The surface this binder covers is a stretch of helices and loops on a DOD-type homing endonuclease domain-containing protein from Bacillus. It is rich in lysine and arginine, with tyrosines and exposed backbone among them. Every structure here is computed, and every verdict on binding comes from a prediction rather than a measurement.

The target: MTLKNLVNDFLKQYGEQKEEELKFYQCYKDDPKTLCYLVGWAKKSNGKTHPHQYRISTSVKSYLEKFLFENFNTIQKLTEFDDLLNLLVRIKGMKQLTAFDAATRIGVCFKLSPKKVYIHRGAYKGAKVLLGNKIRGRNFLYMHELPPELQTLTPLQAEDFLCIYKDDFLKMGIPTKSCYVESQTKTTICYNQ

The starting binder, a minibinder of 86 residues in four helices: NEQEEEDNRAAKEIVELLEKIRDNPEFKYDFEEELERAIELLKEGKFDQEEFNLIQFVVFEVSELFEAAGYKEEYDALEDAWDGLQ

The predicted pose of the binder on its target:
């Protein structure tokens, strides 16, 4: 199994799914009241709440809905995804992933999308396996830092790919051992060292 | 409020797991200063973006230590608690 084969498998199994769900929000581009509700309360096209947002209090969700609506004109004039993200992360009680997910959902209505791969917990493991220690302490990667096979993906797809296939990378014989990582500790278990 | 209580609970769980690494000499790592700082920040409950990034780095590295050691319960607990904080 090659990295290219895994990318092709990802696109076949998951590529349309994420895109279809984001199109759901685009349908409400001209209905700000409904759009801000759906984004603020993290509603899926099936009416259920996105899994990562079930832990967010109703007060925070309600405030996010109100904030998005009150700032709708400002948001629609933004030209960079990072400006949208920064606007949302400053909301009191707002968490980083919640802000990111809300930004991706409302941003699709205004042609705002991530330009770099934001490394959330699941993607960190995959990125570290593929890229080694150079991702240590990084919160994002530029697309040009990825292996060529991944550069055909969007940043959102790349994040998902890194998370979904993290365990398969080890099976491909990709050296996790530029593993000077493990031998870099001052207390390594190296023999006679 | 409800959100603040959940956040405090998540931070407390993360601190306990980080302290388990710090207090167990069998774990070998090279981020002792970052680990102590992350524990301090989580106990304070207030941190800016750079401080959040440091906590995230520590959590991700500690998660790998638990996984490599076969500490599945701690690995799962840390992922769950981090999900509540991010």
């Amino acid at each position: 199994m090659t990295l290219k084969n895994l990318v092709n498998d990802f696109l076949k199994q998951y590529g349309e799914q994420k895109e279809e769900e984001l199109k759901f929000y685009q349908c409400y581009k001209d209905d700000p009241k409904t759009l801000c509700y759906l984004v603020g309360w993290a509603k899926k096209s099936n009416g259920k709440t996105h899994p990562h947002q079930y832990r967010i209090s109703t007060s925070v969700k309600s405030y996010l809905e109100k904030f998005l609506f009150e700032n709708f004109n400002t948001i629609q004039k933004l030209t960079e995804f990072d400006d949208l993200l920064n606007l949302l992360v400053r909301i009191k009680g707002m968490k980083q992933l919640t802000a990111f997910d809300a930004a991706t959902r409302i941003g699709v209505c205004f042609k705002l999308s991530p330009k770099k791969v934001y490394i959330h917990r699941g993607a960190y493991k995959g990125a570290k396996v593929l890229l080694g220690n150079k991702i240590r302490g990084r919160n994002f990667l530029y697309m040009h830092e990825l292996p060529p096979e991944l550069q055909t993906l969007t940043p959102l797809q790349a994040e998902d790919f890194l998370c979904i296939y993290k365990d398969d990378f080890l099976k491909m014989g990709i050296p996790t051992k530029s593993c000077y990582v493990e031998s870099q500790t001052k207390t390594t278990i190296c023999y006679n060292q | 409020n409800e959100q603040e209580e959940e956040d405090n609970r998540a931070a407390k769980e993360i601190v306990e797991l980080l302290e388990k690494i710090r207090d167990n000499p069998e774990f070998k790592y090279d981020f002792e200063e970052e680990l102590e700082r992350a524990i301090e920040l989580l106990k304070e409950g207030k941190f800016d973006q750079e401080e959040f990034n440091l906590i995230q780095f520590v959590v991700f590295e500690v998660s790998e230590l638990f996984e490599a050691a076969g500490y599945k319960e701690e690995y799962d607990a840390l992922e769950d608690a981090w999900d509540g904080l991010q």

Each mutant is made from the best design so far, the incumbent, and compared with it. Mutations always name binder residues.

We begin with D30, a loop residue salt-bridged to the target's R136; E67, paired with its K125; and L85, which grazes its K95. How would you describe the change in predicted affinity from D30S/E67Y/L85F?

Prediction: It holds about steady, and the starting design stays. S30 hydrogen-bonds to the backbone of the target's C190, Y67 bonds to its D167, and F85 remains peripheral. In a shifted pose, the binder's E34 picks up R136, which may offset the lost bridges.

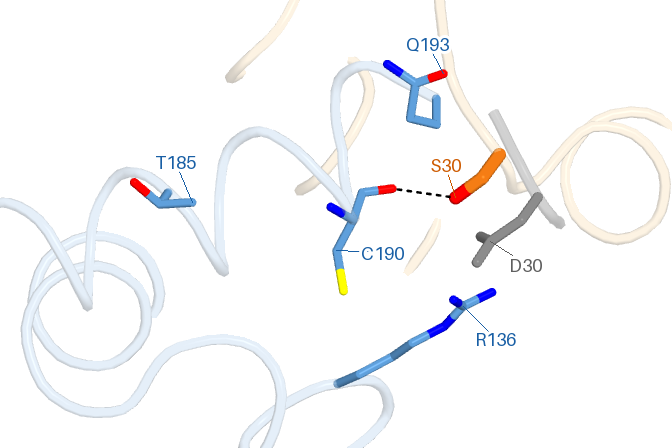
D30S near the target's R136 and C190, with the old side chain gray, the new one orange and target residues blue. Throughout, dashed lines are the polar contacts of just the one model drawn; a bond that most other predictions lack is treated as absent in the text.

On helix 3, F60 rests against the target's H120, R121 and Y124. E61 bonds to the target's Y124, K128 and R136, and E64 also pairs with K128. Would ordering F60W/E61I/E64Y give us a better binder?

Prediction: No, a worse one is expected. The model cannot place it with confidence, so there are no new contacts to read. Removing acids and adding bulk opposite basic residues is a plausible cause.

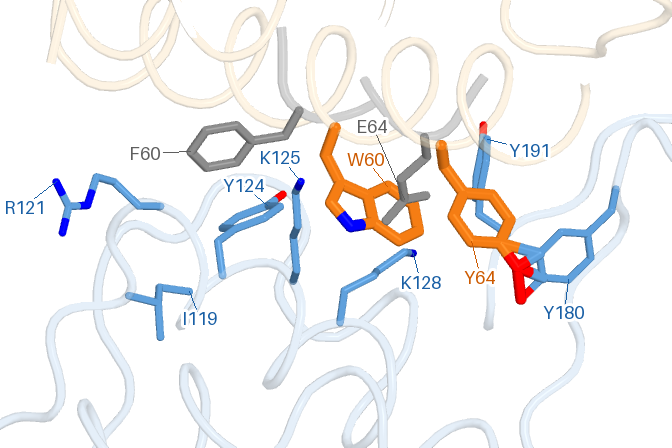
F60W and E64Y, with the target's R121, Y124, K125 and K128.

E13, on helix 1, has no lasting hold on the target. F57, on helix 3, lies against the target's R136 and G137, and F60 against its H120, R121 and Y124. Does binding survive E13K/F57M/F60R intact?

Prediction: Yes, and modelled binding improves greatly, making this the incumbent. R60 keeps contact with the target's Y124 and hydrogen-bonds to the backbone of its I119 and R138. M57 touches the target's G137, while K13 stays uninvolved. The pose shifts, and the binder's Y75 and E79 replace E67 at the target's K125. Arginine can donate hydrogen bonds to carbonyls as phenylalanine cannot, which is suggestive, though three mutations arrive together.

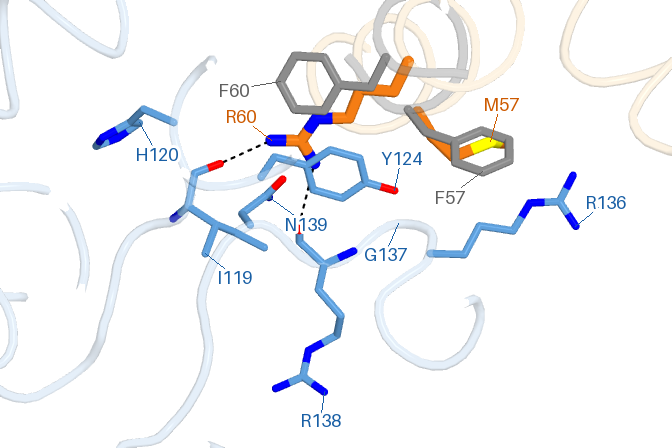
F60R and F57M, with the target's I119, Y124, G137 and R138.

Q3, on helix 1, hydrogen-bonds to the target's S57 and leans on its V60. M57 touches the target's G137, and E61 lies along R136 in a salt bridge. Does Q3E/M57E/E61D reduce affinity?

Prediction: Yes, computed affinity drops sharply. E3 keeps the S57 bonds, E57 bonds to the G137 backbone, and D61 still pairs with R136. But the binder moves, its D30 losing the target's R136 and its D80 losing R55. Adding acid to face a basic surface is evidently not enough.

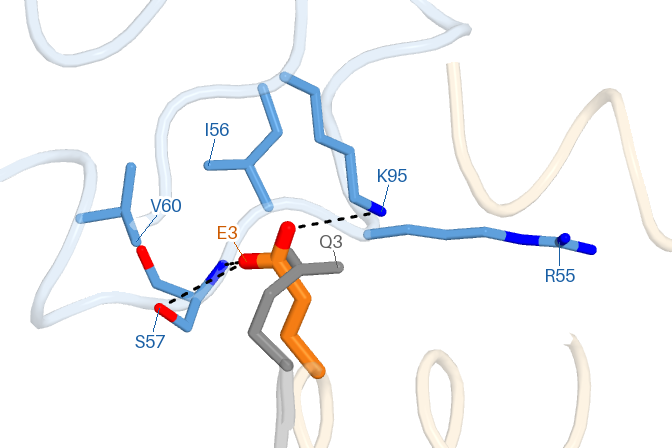
Q3E near the target's I56, S57 and V60, with the old binder laid onto the new pose.

E6, on helix 1, only brushes the target's R55, whereas D80, on helix 4, holds it by a salt bridge and a backbone hydrogen bond. Q56, on helix 3, bonds to the target's N139. Does E6I/Q56E/D80V bring about stronger binding?

Prediction: No, binding is predicted to weaken greatly. I6 stays marginal, E56 loses the N139 bond, and V80, with no charge to offer an arginine, disengages. Either loss could be responsible.

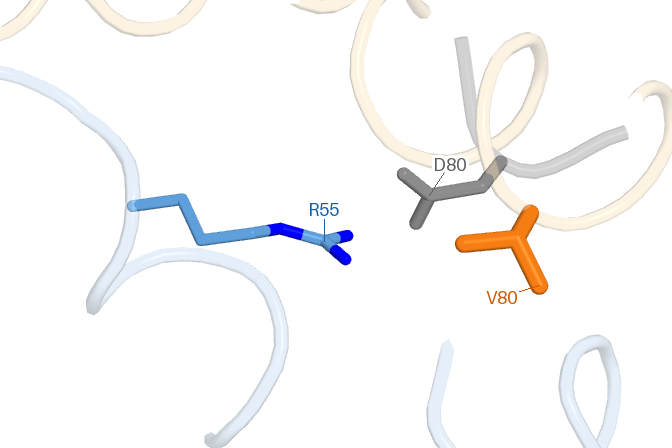
D80V beside the target's R55.

Return to Q3, hydrogen-bonded to the target's S57. S63, on helix 3, and L85, on helix 4, just reach the target's K125 and K95, respectively. Can you tell me whether Q3M/S63A/L85Q improves on the incumbent?

Prediction: No, modelled binding declines steeply. M3 lies against the target's R55, I56 and S57 without hydrogen bonding, A63 loses touch, and Q85 adds little. The binder's Y75 also loses its bond to K125. Packing may be a poor substitute for the glutamine's polar bonds, though this mutant cannot isolate that.

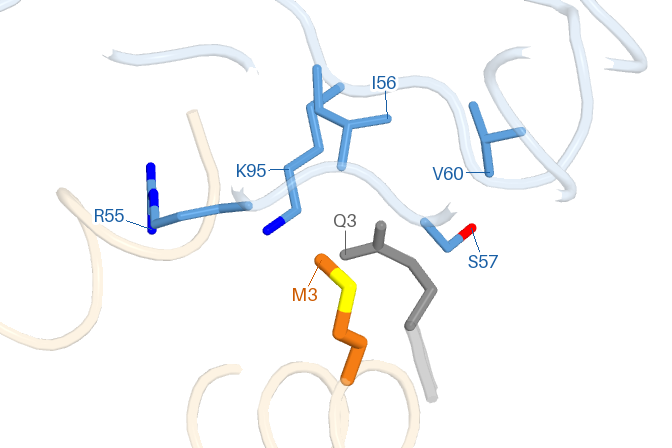
Q3M among the target's R55, I56, S57 and V60.

E64 forms a salt bridge with the target's K128. How does predicted affinity change with E64D, which keeps the charge?

Prediction: It falls. D64 still pairs with K128, but the pose shifts, and the binder's D80 parts from the target's R55, as does Q3 from V60. Aspartate is one methylene shorter, so keeping the bridge may pull the binder out of position.

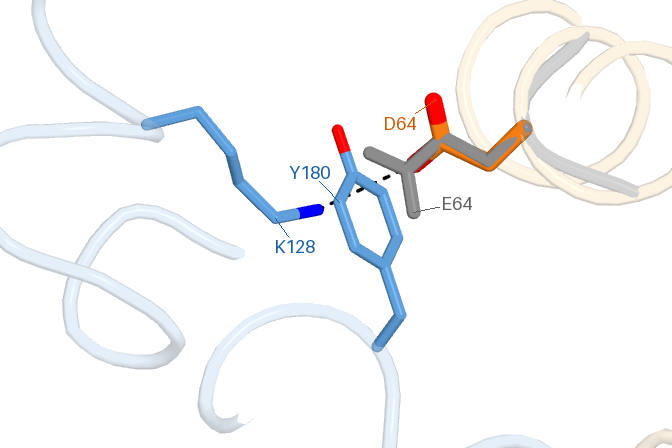
E64D with the target's K128 and Y180, the old binder laid onto the new pose.

F52, on helix 3, sits against the target's Q96, while E61 and E64 pair with its R136 and K128. Would F52G/E61R/E64Q be a better binder to order?

Prediction: No, it is expected to be far worse, and no reliable docking emerges. Glycine removes a packing surface and tends to destabilize helices, R61 would face a like charge, and Q64 cannot form a salt bridge. Any of these could contribute.

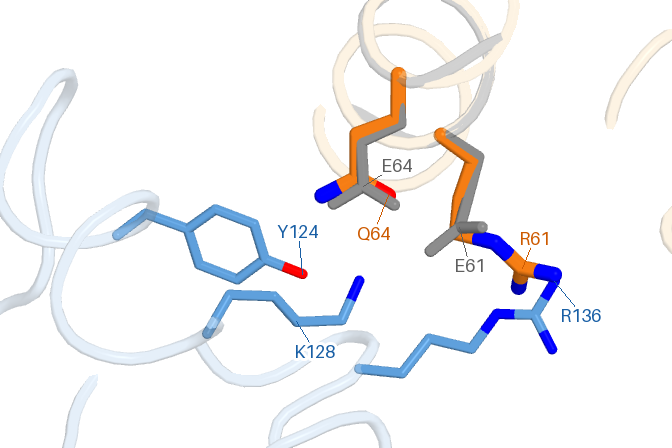
E61R and E64Q near the target's Y124, K128 and R136, with the mutant laid onto the earlier design's pose.

Q49, on helix 3, hydrogen-bonds to the target's Q96. Does binding come through Q49N intact?

Prediction: No, computed binding weakens greatly. N49 settles against the target's V89, and the binder's N53 switches its hydrogen bond from the target's N139 to Q96. The amide is the same, so the likely problem is reach, with a neighbor giving up its own partner to fill the gap.

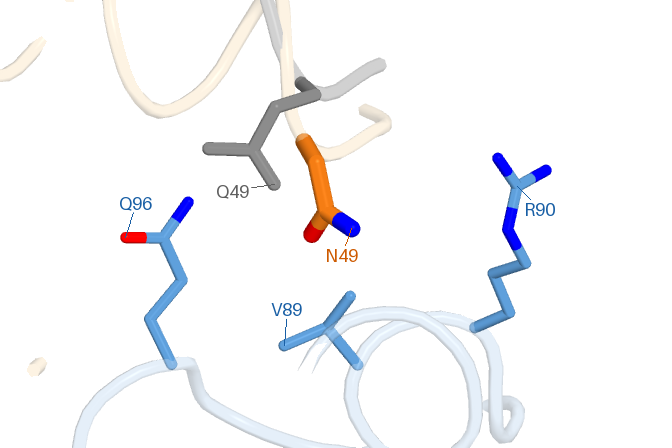
Q49N with the target's V89, R90 and Q96.

M57 touches only the target's G137. Does M57F, which restores the starting residue, reduce affinity?

Prediction: No, it raises predicted affinity, and this mutant becomes the incumbent. In an adjusted pose, F57 lies against the target's R136, G137, I189 and Y191, and the binder's L54 also meets Y191. The broad ring seems to fill this patch better, outweighing lost hydrogen bonds at the binder's N53 and D80. The earlier gain probably came despite F57M.

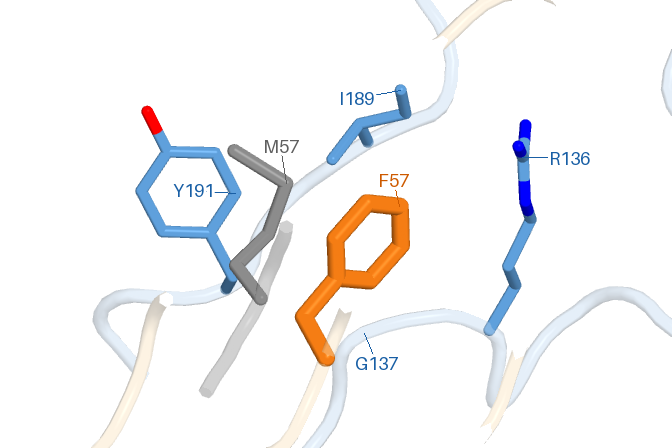
M57F among the target's R136, G137, I189 and Y191.

E33, on helix 2, has only glancing contact with the target's K186. Does E33K bring about stronger binding?

Prediction: No, modelled binding roughly matches the incumbent's, and the mutation is not kept. K33 makes no lasting contact. A residue this peripheral apparently tolerates even a reversed charge.

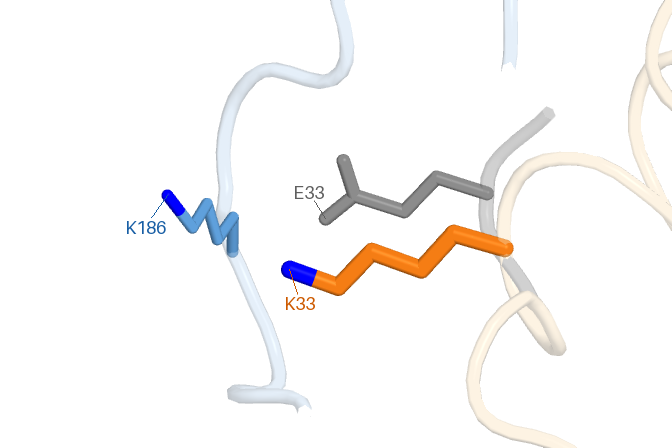
E33K near the target's K186.

Its neighbor E34 forms a salt bridge with the target's K186, D30 pairs with the target's R136, and E6 brushes its R55. Could you tell me whether E6T/D30A/E34R improves binding?

Prediction: No, predicted binding declines sharply. None of the new residues holds the target, and as the pose shifts, the binder's L54 and F57 lose packing. When D30S was tolerated, E34 took over at R136. Here both acids are gone, which may explain the difference.

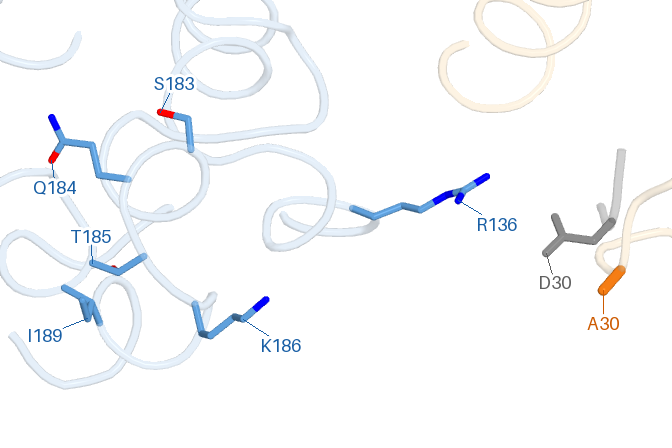
D30A with the target's R136, K186 and I189.

F52 rests on the target's Q96, F57 covers the patch around its I189 and Y191, and Y75, on helix 4, hydrogen-bonds to its K125. What happens to predicted affinity with F52L/F57L/Y75L?

Prediction: It falls a long way. L52 and L75 lose contact, and L57 scarcely reaches the target's G137. The binder's D80 regains the target's R55 in the altered pose, without rescuing the result. Leucine probably lacks the rings' reach and breadth, and it has no hydroxyl for K125.

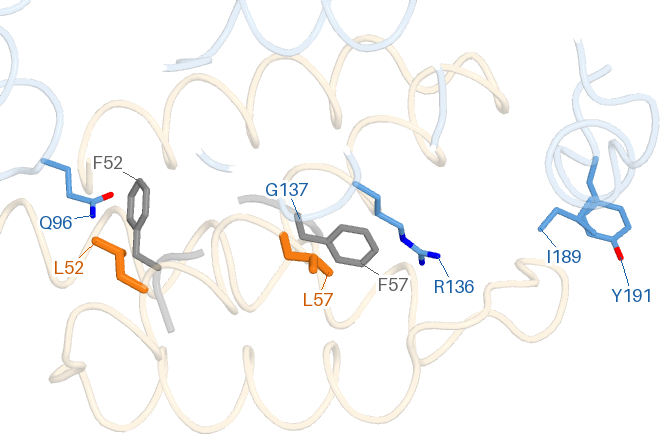
F57L and F52L, with the target's Q96, G137, I189 and Y191.

L85, near the binder's C terminus, merely grazes the target's K95. Would ordering L85D get us a better binder?

Prediction: No, a worse one, by the computed comparison. D85 does form a salt bridge with K95, but the binder's Q86 stops packing against the target's L97. An exposed ion pair may be worth little, and aspartate may unsettle the end of the helix.

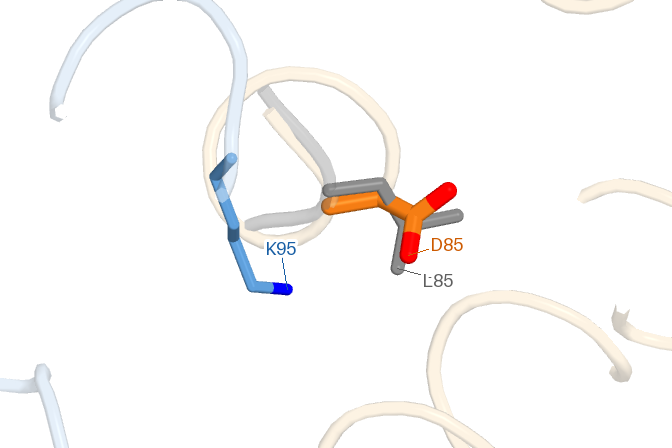
L85D beside the target's K95.

E61 both lies along the target's R136 and pairs with its charge. Does binding survive E61D on its own?

Prediction: No, modelled binding weakens. D61 keeps the bridge but loses the packing, and although the binder's F31 now touches R136, its D30 lets go. As at position 64, glutamate's length appears to matter along with its charge.

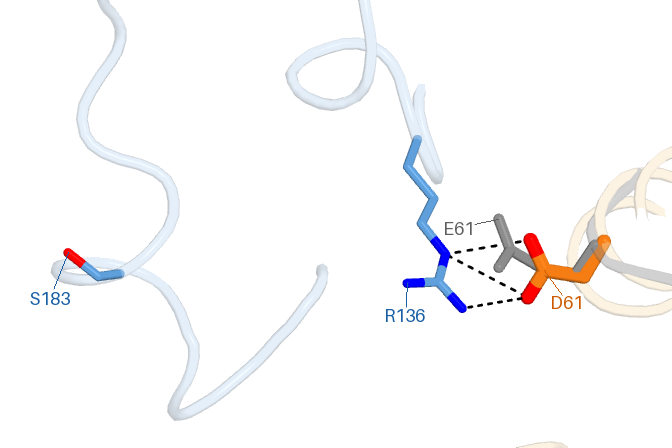
E61D with the target's R136 and S183.

Q3 still hydrogen-bonds to the target's S57, while E50, on helix 3, and L85 only skim its N192 and K95. Does Q3H/E50N/L85Y reduce affinity?

Prediction: Yes, predicted affinity is reduced. H3 leaves S57 for the target's R55, N50 stays marginal, and Y85 gains a backbone hydrogen bond to K95. Meanwhile the binder's G84 loses its bond to K95, and Q49 and Q86 lose theirs to the target's Q96. The trade looks unfavorable, though no single mutation can be blamed.

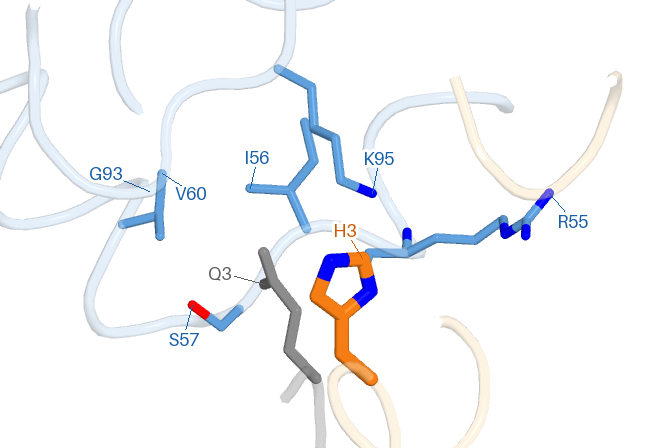
Q3H near the target's R55, S57 and K95.

R60 hydrogen-bonds to the backbone of the target's I119 and R138 and rests on its Y124. Does R60Q bring about stronger binding?

Prediction: No, computed binding is far weaker. Q60 keeps the Y124 contact but loses the backbone bonds, and the shifted binder's L54 and F57 leave the target's Y191. This single mutation supports the inference that arginine's long reach and guanidinium group anchor the pose.

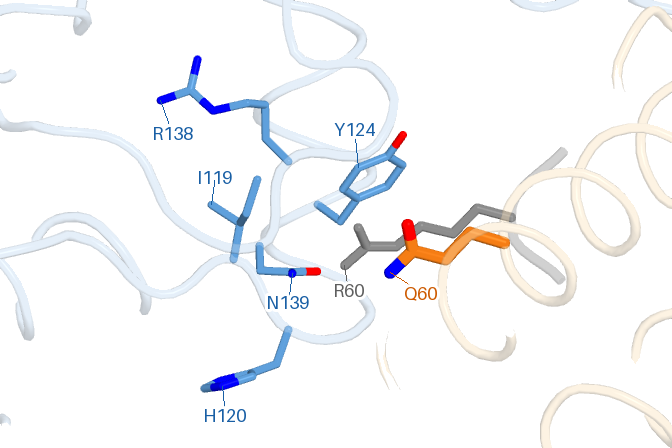
R60Q with the target's I119, Y124 and R138.

The best design overall is therefore the one produced by M57F. It differs from the start only by E13K/F60R, is predicted to bind far better, and has a confidently modelled interface. K13 is never tested alone and shows no steady target contact.

Its sequence: NEQEEEDNRAAKKIVELLEKIRDNPEFKYDFEEELERAIELLKEGKFDQEEFNLIQFVVREVSELFEAAGYKEEYDALEDAWDGLQ

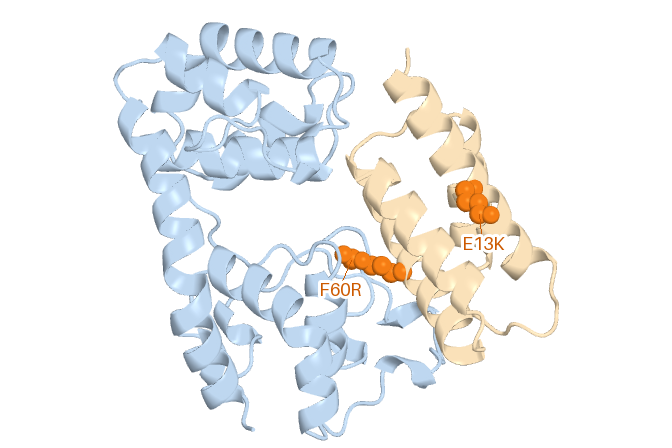
The whole final complex, target pale blue and binder pale orange, with side chains that differ from the start shown as orange spheres.

So what does this target want? The predictions favor an interface carried by helix 3, where single mutations give the clearest evidence. They favor arginine at 60 to reach the target's I119 and R138 backbone, phenylalanine at 57 for the patch around its I189 and Y191, glutamine at 49 for its Q96, and glutamates at 61 and 64 for its R136 and K128.

Less certainly, since these positions change only in combination, they favor glutamine at 3 and 56 for hydrogen bonding, aromatic rings at 52 and 75, and acids at 30 and 34 facing the target's R136 and K186. Position 33 appears tolerant.

They disfavor shortening the side chains that reach the target, trading the aromatic rings for leucine, and stripping away acids that pair with its basic residues. Nor do they reward every added charge pair, as L85D shows. On this basic surface, the modelled preference is for side chains whose length and shape let the other contacts stay in place.